These notes follow one antibody Fv, a paired VH and VL, as it was mutated round by round against a DUF4174 domain-containing protein from unclassified Paraglaciecola. The target sequence shown may be one domain of a larger protein. Residues are numbered sequentially along each chain, so the numbers will not match standard antibody schemes.

Target sequence: MNKRGYVSWLMFLTGALSIGNTSAEDKLADFQWQHRVLITQLPSKDALAKWRAYFTYQQPDLAARKLVAFVQIDKTVYRLTPEQAQFTSVHLRQDILALLDRHPDTVLLIGLDGGIKEVYPLRDFSLEQVFADVDLMPMRKAEIGR

Starting design: VH: EVQLQQSGPELVKPGASVKMSCKASGYDFFYRSMHWVKQKPGQGLEWIGYIMPFFGSIKYNEKFKGKATLTSDKSSSTAYMELSSLTSEDSAVYYCARGYDLDYWGQGTLVTVSA VL: DIVMTQSPATLSVTPGDRVSLSCRASQSVGEYVHWYRQKSHESPRLLIKYASKLHSGIPSRFSGSGSGSDFTLSINSVEPEDVGVYYCQNTKGDPLTFGSGTKLEIK

Modelled complex:
């Protein structure tokens, strides 16, 4: 039974999951029901500082929406802001890893329930669009009383 | 206070090019997209495209590819649009507008193409 | 391209009237619709974003509703300064597209 999965996100208010096997391997599971997650792949560390600067500038808006962001470079996953201990890609959920491997030119938005909500083209990526999409989610509307 | 100040009106001949400017103030120009919109006299609004200065990414409405060229300059906080191979169909007011929600608009640049 | 169809083309009203302006998308755009007002000889001004969110500084007499393909801008009690052309805009599709506008006039 997949506890993070369920049929309707309008009715999905529980974080109860199959306890025995997922949280120790999936480093992003710790964010479920507390944060929304952005994750993408970058070709090298040369772009990491630039992406951190962009996300640092937008940090108040990211924080207001409970957004945390990661980038995969080779087999290593880095948190953009704040900087934290990195982890290896083997600790990504298989559907996320498969999408990043097949489509390295995309950014994934993962909702509070752990579901993949949006897939953005990297070439057109903008936090403006992410904030708009998040603000239209039912759980976000409930957070701001709308 | 966010302001978008556009360059003055242009009277140009068919076949020429024109480059207009949109100077931003009151926010960090580098981290927000800038859009361009055309309005022929007495008519509606038509989206041309945008530039996102931070990534250097540019998107055009297919109708304006080859007609419009979008650029920006970080040091002056200025976005530019160049229109090439002008015809009478290019006579319009051209607006710059900030962000995907177009929350702030410039005052417009009138372009008149006349033989 | 997503076509945004506005009706009526012109709406003549008396100050104090409640009015509704219609906007219909040729295909579903979810809630990705903005509304603008353009007064004579002025730039457009954002009123409503994402179908129903009142933009900062816009009077509370303005409201928006709708989802999918049918959208409404409402003015609770029209004031003389509300004269102008109102545009809806698709912000989901590529390209971004505007409706043809509804002209609101007094009497």
């Amino acid at each position: 039974m997949n506890k993070r999965g369920y049929v309707s996100w309008l009715m999905f208010l529980t974080g109860a999951l199959s306890i025995g096997n997922t949280s120790a391997e999936d480093k992003l599971a710790d964010f479920q029901w507390q944060h929304r997650v952005l994750i993408t792949q970058l070709p090298s560390k040369d772009a990491l500082a630039k992406w951190r600067a962009y996300f640092t500038y937008q940090q108040p808006d990211l924080a207001a929406r409970k957004l945390v962001a990661f980038v995969q470079i080779d087999k290593t996953v880095y948190r953009l802001t704040p900087e934290q201990a990195q982890f290896t890609s083997v600790h990504l959920r298989q559907d996320i890893l498969a999408l990043l491997d097949r489509h390295p030119d995309t950014v994934l938005l993962i909702g509070l329930d752990g579901g993949i909500k949006e897939v953005y083209p990297l070439r057109d990526f903008s936090l403006e669009q992410v904030f708009a999409d998040v603000d239209l989610m039912p759980m976000r509307k409930a957070e701001i009383g709308r | 206070e966010v302001q978008l100040q556009q360059s003055g009106p242009e009277l140009v001949k068919p076949g020429a090019s024109v480059k207009m400017s949109c100077k931003a103030s009151g926010y960090d120009f580098f981290y927000r997209s800038m859009h361009w919109v055309k309005q022929k006299p007495g008519q509606g609004l038509e989206w041309i495209g945008y530039i996102m200065p931070f990534f250097g990414s540019i998107k055009y409405n297919e109708k304006f590819k080859g007609k419009a060229t979008l650029t920006s300059d970080k040091s002056s906080s200025t976005a530019y649009m160049e229109l090439s191979s002008l015809t009478s169909e290019d006579s319009a007011v051209y607006y710059c507008a900030r962000g995907y929600d177009l929350d702030y608009w410039g005052q417009g640049t009138l372009v008149t193409v006349s033989a | 391209d997503i076509v945004m169809t506005q009706s009526p083309a012109t709406l003549s009203v008396t100050p104090g009237d409640r009015v509704s302006l219609s906007c219909r998308a040729s295909q579903s755009v979810g809630e990705y619709v903005h509304w603008y007002r353009q007064k004579s000889h002025e730039s457009p001004r954002l009123l409503i974003k994402y179908a129903s969110k009142l933009h900062s500084g816009i009077p509370s007499r303005f409201s928006g509703s709708g989802s999918g393909s049918d959208f409404t801008l409402s003015i609770n009690s029209v004031e003389p300064e509300d004269v102008g052309v109102y545009y809806c805009q698709n912000t989901k599709g590529d390209p971004l597209t505007f409706g043809s506008g509804t002209k609101l006039e007094i009497k």

In the starting model, VH covered a target helix running from K50 to Q58. VH F54 and F55, in CDR-H2, lay against target K50, W51, Y54 and F125, with VH M52 also on Y54. From CDR-H1, VH Y31 and D28 reached target Y54 and Y57, while VH R32 and S33 engaged the acidic target residue E128. VH K59 paired with target D124. VL sat on a second helical region: its E31 formed a salt bridge with target K141, its Y32 hydrogen-bonded to D133, and its Y50 rested on A132 and L136.

No laboratory affinity data support the outcomes below; structures and rankings alike are computed predictions. Each round was compared with the running best, and its mutations were carried forward only if they beat it.

## Round 1: VH Y31F + VH Y50S

VH Y31F in CDR-H1 was paired with VH Y50S in CDR-H2. Together they made a poorer predicted binder than the starting design, which remained the running best. VH F31 kept the contacts with target Y54 and Y57 and added A53. VH Y50 had made only a slight contact with target D124, and serine made none that lasted. That small loss hardly explains the result, and the pair cannot be separated.

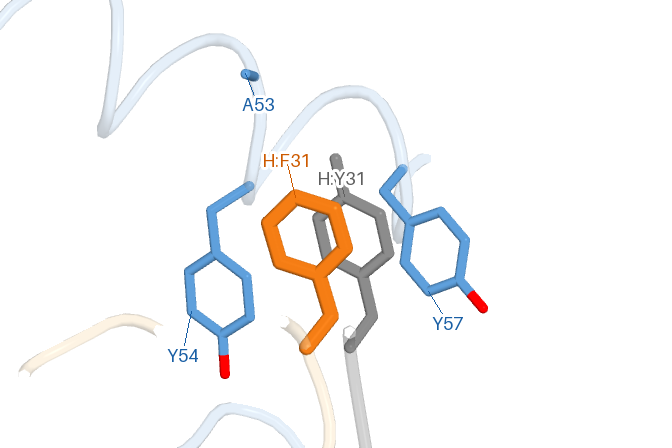
VH Y31F beside target A53, Y54 and Y57, with the old side chain in gray, the new one in orange and the target's residues in blue. Only one of the repeated predictions is pictured each time, with dashes for its possible hydrogen bonds; the discussion ignores those that don't recur across predictions.

## Round 2: VH F54V

This single mutation in CDR-H2 replaced a large aromatic side chain with a small branched one. Predicted binding was greatly improved, and VH F54V entered the running best. V54 still touched target K50 and Y54, although its backbone hydrogen bond to K50 was gone. Around it, VH F55 left target F125 and gained K50, VH Y31 reached A53, and the backbone of VH Y100 hydrogen-bonded to E128. A likely reason is size: the smaller valine may have let its neighbors settle more closely.

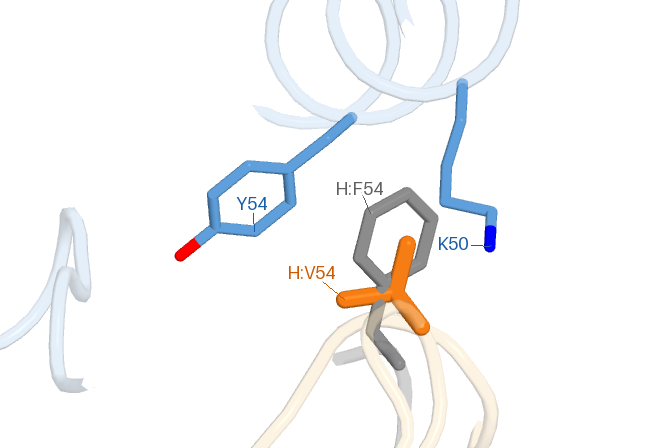
VH F54V beside target K50 and Y54.

## Round 3: VH R32Q

Here a positively charged CDR-H1 residue became neutral but stayed polar. Predicted affinity was essentially unchanged, so the running best kept R32. The arginine had formed a salt bridge with target E128; glutamine made only light contact with Y57, Q58 and E128. Because this mutation stood alone, it suggests that the charge pair added little to the prediction, perhaps because other VH residues already engaged E128.

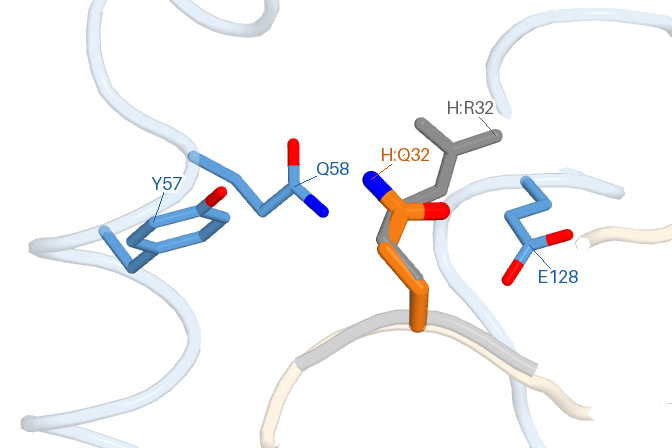
VH R32Q beside target Y57, Q58 and E128.

## Round 4: VH M52F + VH F55L + VL K92W

Two CDR-H2 mutations were joined by one in CDR-L3. The trio was expected to hurt binding badly, and none of it was kept. VH F52 still lay on target Y54, VH L55 held W51 and Y54 but lost K50, and VL W92 gained contact with R4. Meanwhile the pose shifted: VH S33 lost its backbone hydrogen bond to E128, and VH D101 came close to that same residue. Two negative charges repel, which may account for part of the fall, but the trio does not show which mutation was responsible.

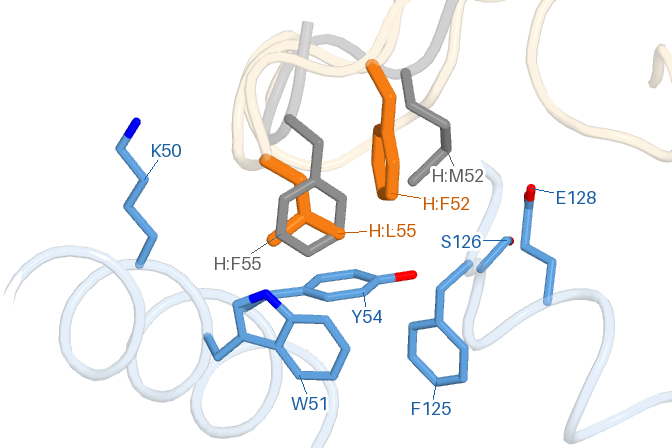
VH M52F and VH F55L near target K50, W51, Y54, F125, S126 and E128.

## Round 5: VH Y27S + VL Y32F

One tyrosine was changed in CDR-H1 and another in CDR-L1. Predicted binding was greatly reduced, and the running best stood. VH Y27 had only grazed target Y57, and serine lost even that. VL Y32 had hydrogen-bonded to target D133; phenylalanine, lacking the hydroxyl, could not, though it still lay on A132 and L136. The lost polar contact is a plausible cause, but the pairing leaves it unproven.

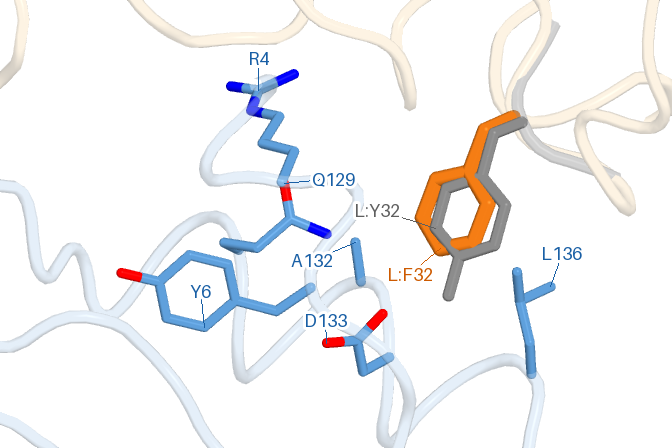
VL Y32F among target R4, Y6, Q129, A132, D133 and L136.

## Round 6: VH D28Y + VH K59A + VL T91Y

These mutations fell in CDR-H1, CDR-H2 and CDR-L3. The result was a far poorer predicted binder than the running best, which was retained. VH Y28 stayed against target Y57, as D28 had. VH K59, which sat near the like-charged target K3 in the running best, became an alanine with no steady contact. VL Y91 gained only light touches on R4 and Q129. The pose also shifted, and VH Y100 exchanged its backbone hydrogen bond to E128 for a side-chain one to Q129. These changes do not clearly explain so large a drop.

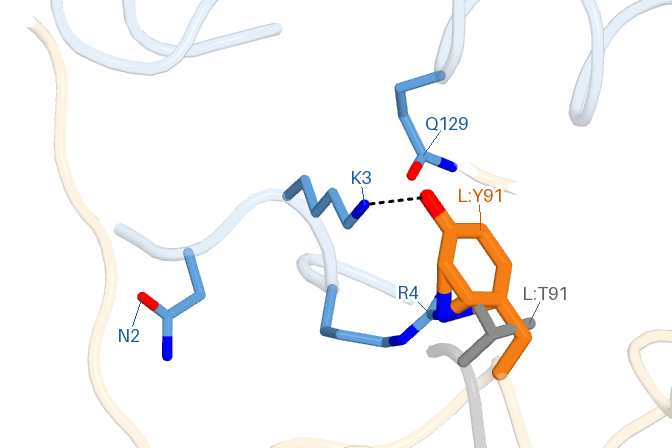
VL T91Y near target N2, K3, R4 and Q129.

## Round 7: VH Y100G + VL Y50R + VL G93S

This round altered CDR-H3, CDR-L2 and CDR-L3 together. Predicted affinity fell sharply, and the mutations were dropped. VH Y100 had covered target S126, E128 and Q129; glycine, with no side chain, made only faint contact with R123 and D124. VL Y50 had rested on A132 and L136, but arginine found no steady partner. VL S93 merely brushed R123. The whole pose was different, consistent with the loss of two aromatic anchors, though no single mutation can be blamed.

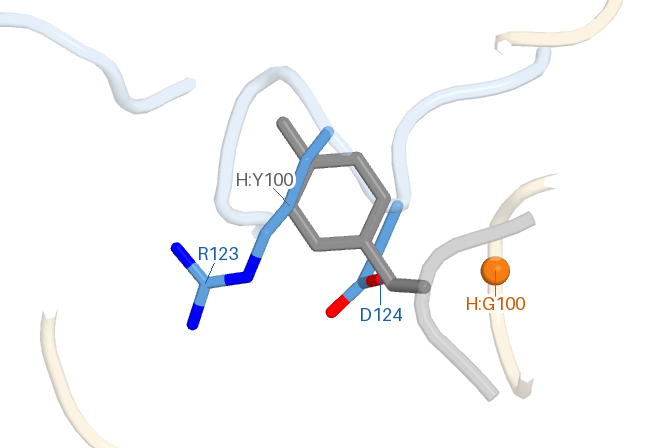
VH Y100G near target R123 and D124, with the old binder laid onto the new pose.

## Round 8: VH F55M + VH Y100N + VL K92N

Mutations in CDR-H2, CDR-H3 and CDR-L3 were tried together. Predicted binding held level with the running best, so nothing was carried forward. VH M55 kept target W51 and Y54, and its backbone hydrogen-bonded to K50. VH N100 lost S126 and Q129 but preserved the backbone hydrogen bond to E128. VL N92 touched Q129 only lightly. Methionine is also nonpolar, which may be why it served in phenylalanine's place.

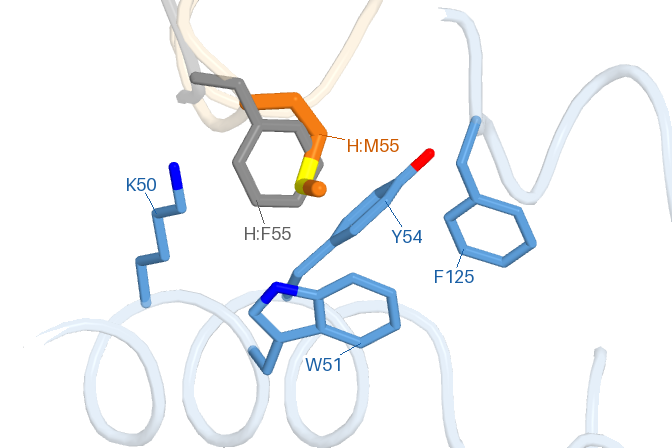
VH F55M beside target K50, W51, Y54 and F125.

## Round 9: VH R32Y + VH P53A

A CDR-H1 mutation was paired with one in CDR-H2. No real change in predicted binding followed, and the running best stayed in place. VH Y32 gave up the salt bridge with target E128 and lay against Y57 instead. VH position 53 had no steady contact before or after, while VH S57 gained a hydrogen bond to the backbone of R123. As with R32Q, the charge at VH 32 seemed dispensable; here an aromatic contact may have made up for it.

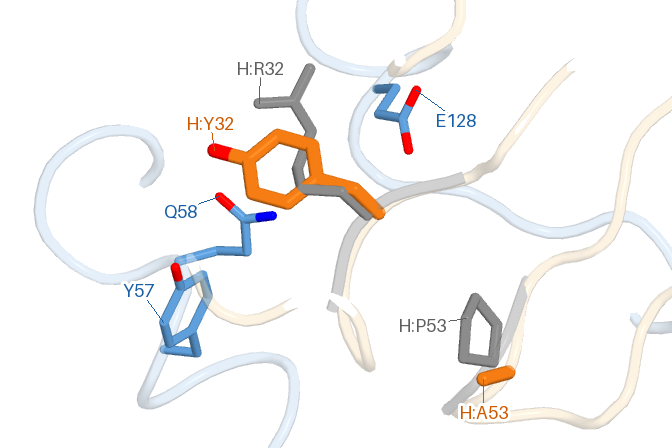
VH R32Y and VH P53A near target Y57, Q58 and E128.

## Round 10: VH M52W + VH F55L + VH Y100S

Two CDR-H2 residues and one in CDR-H3 changed at once. The combination was expected to hurt severely, and the running best was unchanged. The model did not settle on a trustworthy placement, so the new contacts cannot be read. In the running best, these three positions touched target K50, W51, Y54, S126, E128 and Q129. Disturbing so much of the surface at once may have cost the pose its footing, but the round cannot say which mutation mattered.

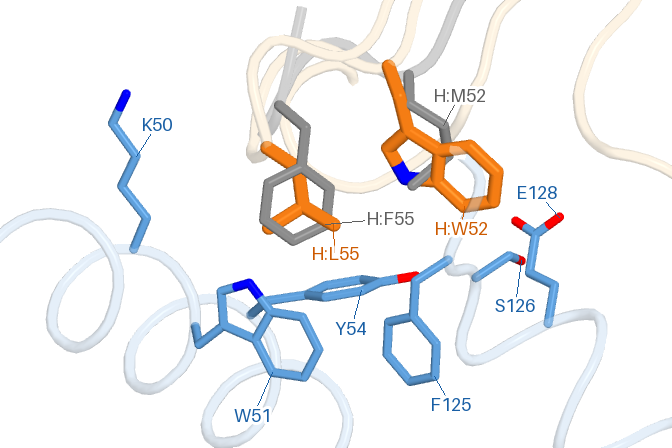
VH M52W and VH F55L near target K50, W51, Y54, F125, S126 and E128.

## Round 11: VL Y50H + VL K92T + VL D94L

All three mutations were in VL, one in CDR-L2 and two in CDR-L3. Predicted binding was much reduced, and none was kept. Yet VL H50 still covered target A132 and L136, as tyrosine had. VL K92 lost only faint contacts with M1 and R4, and VL 94 had no steady contact either way. Across the interface, VH V54 and F55 both lost K50. The contacts offer no convincing reason for so large a fall.

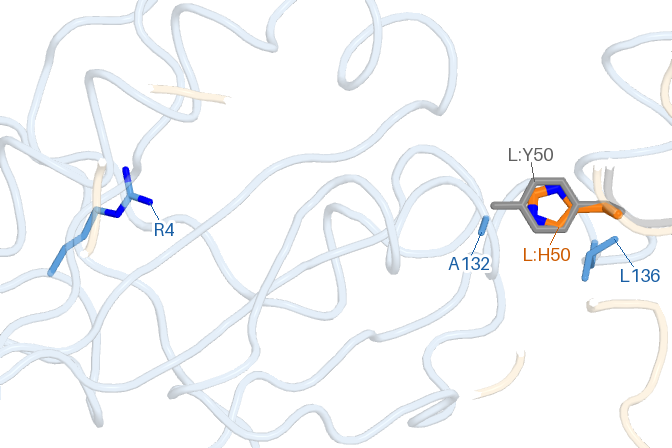
VL Y50H beside target R4, A132 and L136.

## Round 12: VH S57A + VH G99S

One mutation lay in CDR-H2, the other in CDR-H3. Predicted affinity stayed about the same, and the running best was left as it was. VH A57 touched target R123 as lightly as serine had, and VH S99 brushed E128 much as glycine had. Elsewhere VH K59 gained contact with D124, while VH R32 lost its salt bridge with E128 and VH Y100 lost S126. Small changes at lightly used positions plausibly had little to disturb.

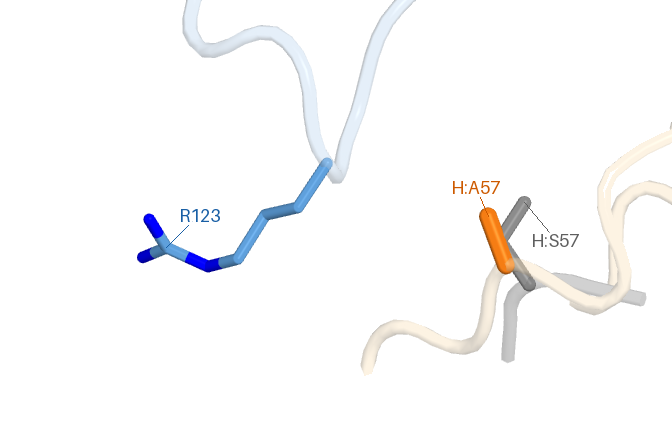
VH S57A beside target R123.

## Round 13: VH S33T + VH G99S + VH Y100F

This trio touched CDR-H1 and CDR-H3. It was a better predicted binder, and all three mutations joined the running best. VH T33 kept both the side-chain and backbone hydrogen bonds to target E128 and added contact through its extra methyl group. VH S99 again met E128 only lightly. VH F100 let go of S126 but held E128 and Q129, with its backbone hydrogen bond intact. The fuller contact from T33 may have helped, but the credit stays shared. The R32 salt bridge was lost here too, without preventing the gain.

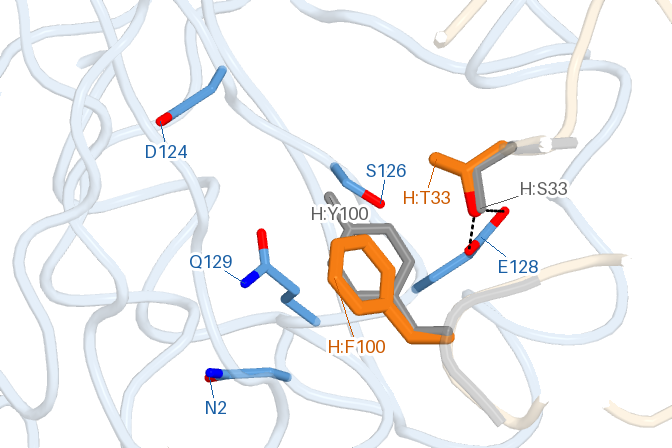
VH S33T and VH Y100F near target N2, D124, S126, E128 and Q129.

## Round 14: VL S52D + VL K53V

Two neighboring CDR-L2 residues, neither in steady contact with the target, were changed. Predicted binding improved again, and both mutations were carried forward. VL D52 formed a salt bridge with target R146, VL V53 lay against the same arginine, and the backbone of VL Y50 hydrogen-bonded to it. Opposite charges attract, and replacing K53 also removed a positive charge near R146. Either effect could have contributed.

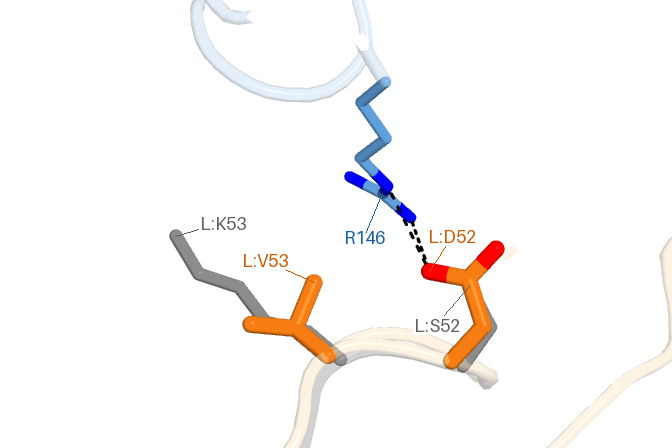
VL S52D and VL K53V beside target R146.

## The final design

The last running best was the best design overall, and it was predicted to bind far better than the start. It carries VH S33T, F54V, G99S and Y100F, with VL S52D and K53V.

Final design: VH: EVQLQQSGPELVKPGASVKMSCKASGYDFFYRTMHWVKQKPGQGLEWIGYIMPVFGSIKYNEKFKGKATLTSDKSSSTAYMELSSLTSEDSAVYYCARSFDLDYWGQGTLVTVSA VL: DIVMTQSPATLSVTPGDRVSLSCRASQSVGEYVHWYRQKSHESPRLLIKYADVLHSGIPSRFSGSGSGSDFTLSINSVEPEDVGVYYCQNTKGDPLTFGSGTKLEIK

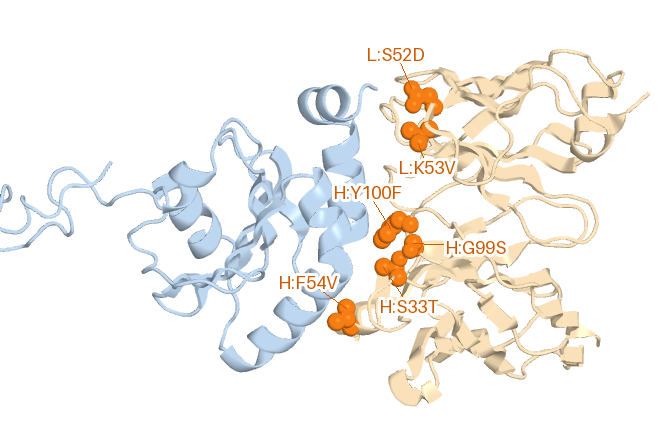
The whole final complex, with the target in pale blue, the binder in pale orange and the side chains that differ from the start as orange spheres.

## What this target wants from a binder

Against the helix from K50 to Y57, the predictions favor a nonpolar VH surface. The clearest lesson is at VH 54, where valine alone far outranked phenylalanine. At VH 55, phenylalanine served well and methionine was tolerated in combination; leucine appeared only in failing trios, so its own effect is unknown. VH M52 and Y31 are best kept, since their replacements appeared only in losing combinations.

Around target E128, a small hydroxyl-bearing residue at VH 33 and an aromatic one at VH 100 are favored. Asparagine at VH 100 was tolerated in one combination, while glycine and serine appeared only in failing ones. A positive charge at VH 32 seems optional.

On the VL side, tyrosines at 32 and 50 look worth keeping, for target D133 and for A132 and L136, although no round tested either alone. The basic residues K141 and R146 suit acidic partners: VL E31, never mutated here, and VL D52. The predictions advise against adding positive charge near them, bringing acidic groups close to E128, or changing several contact residues at once.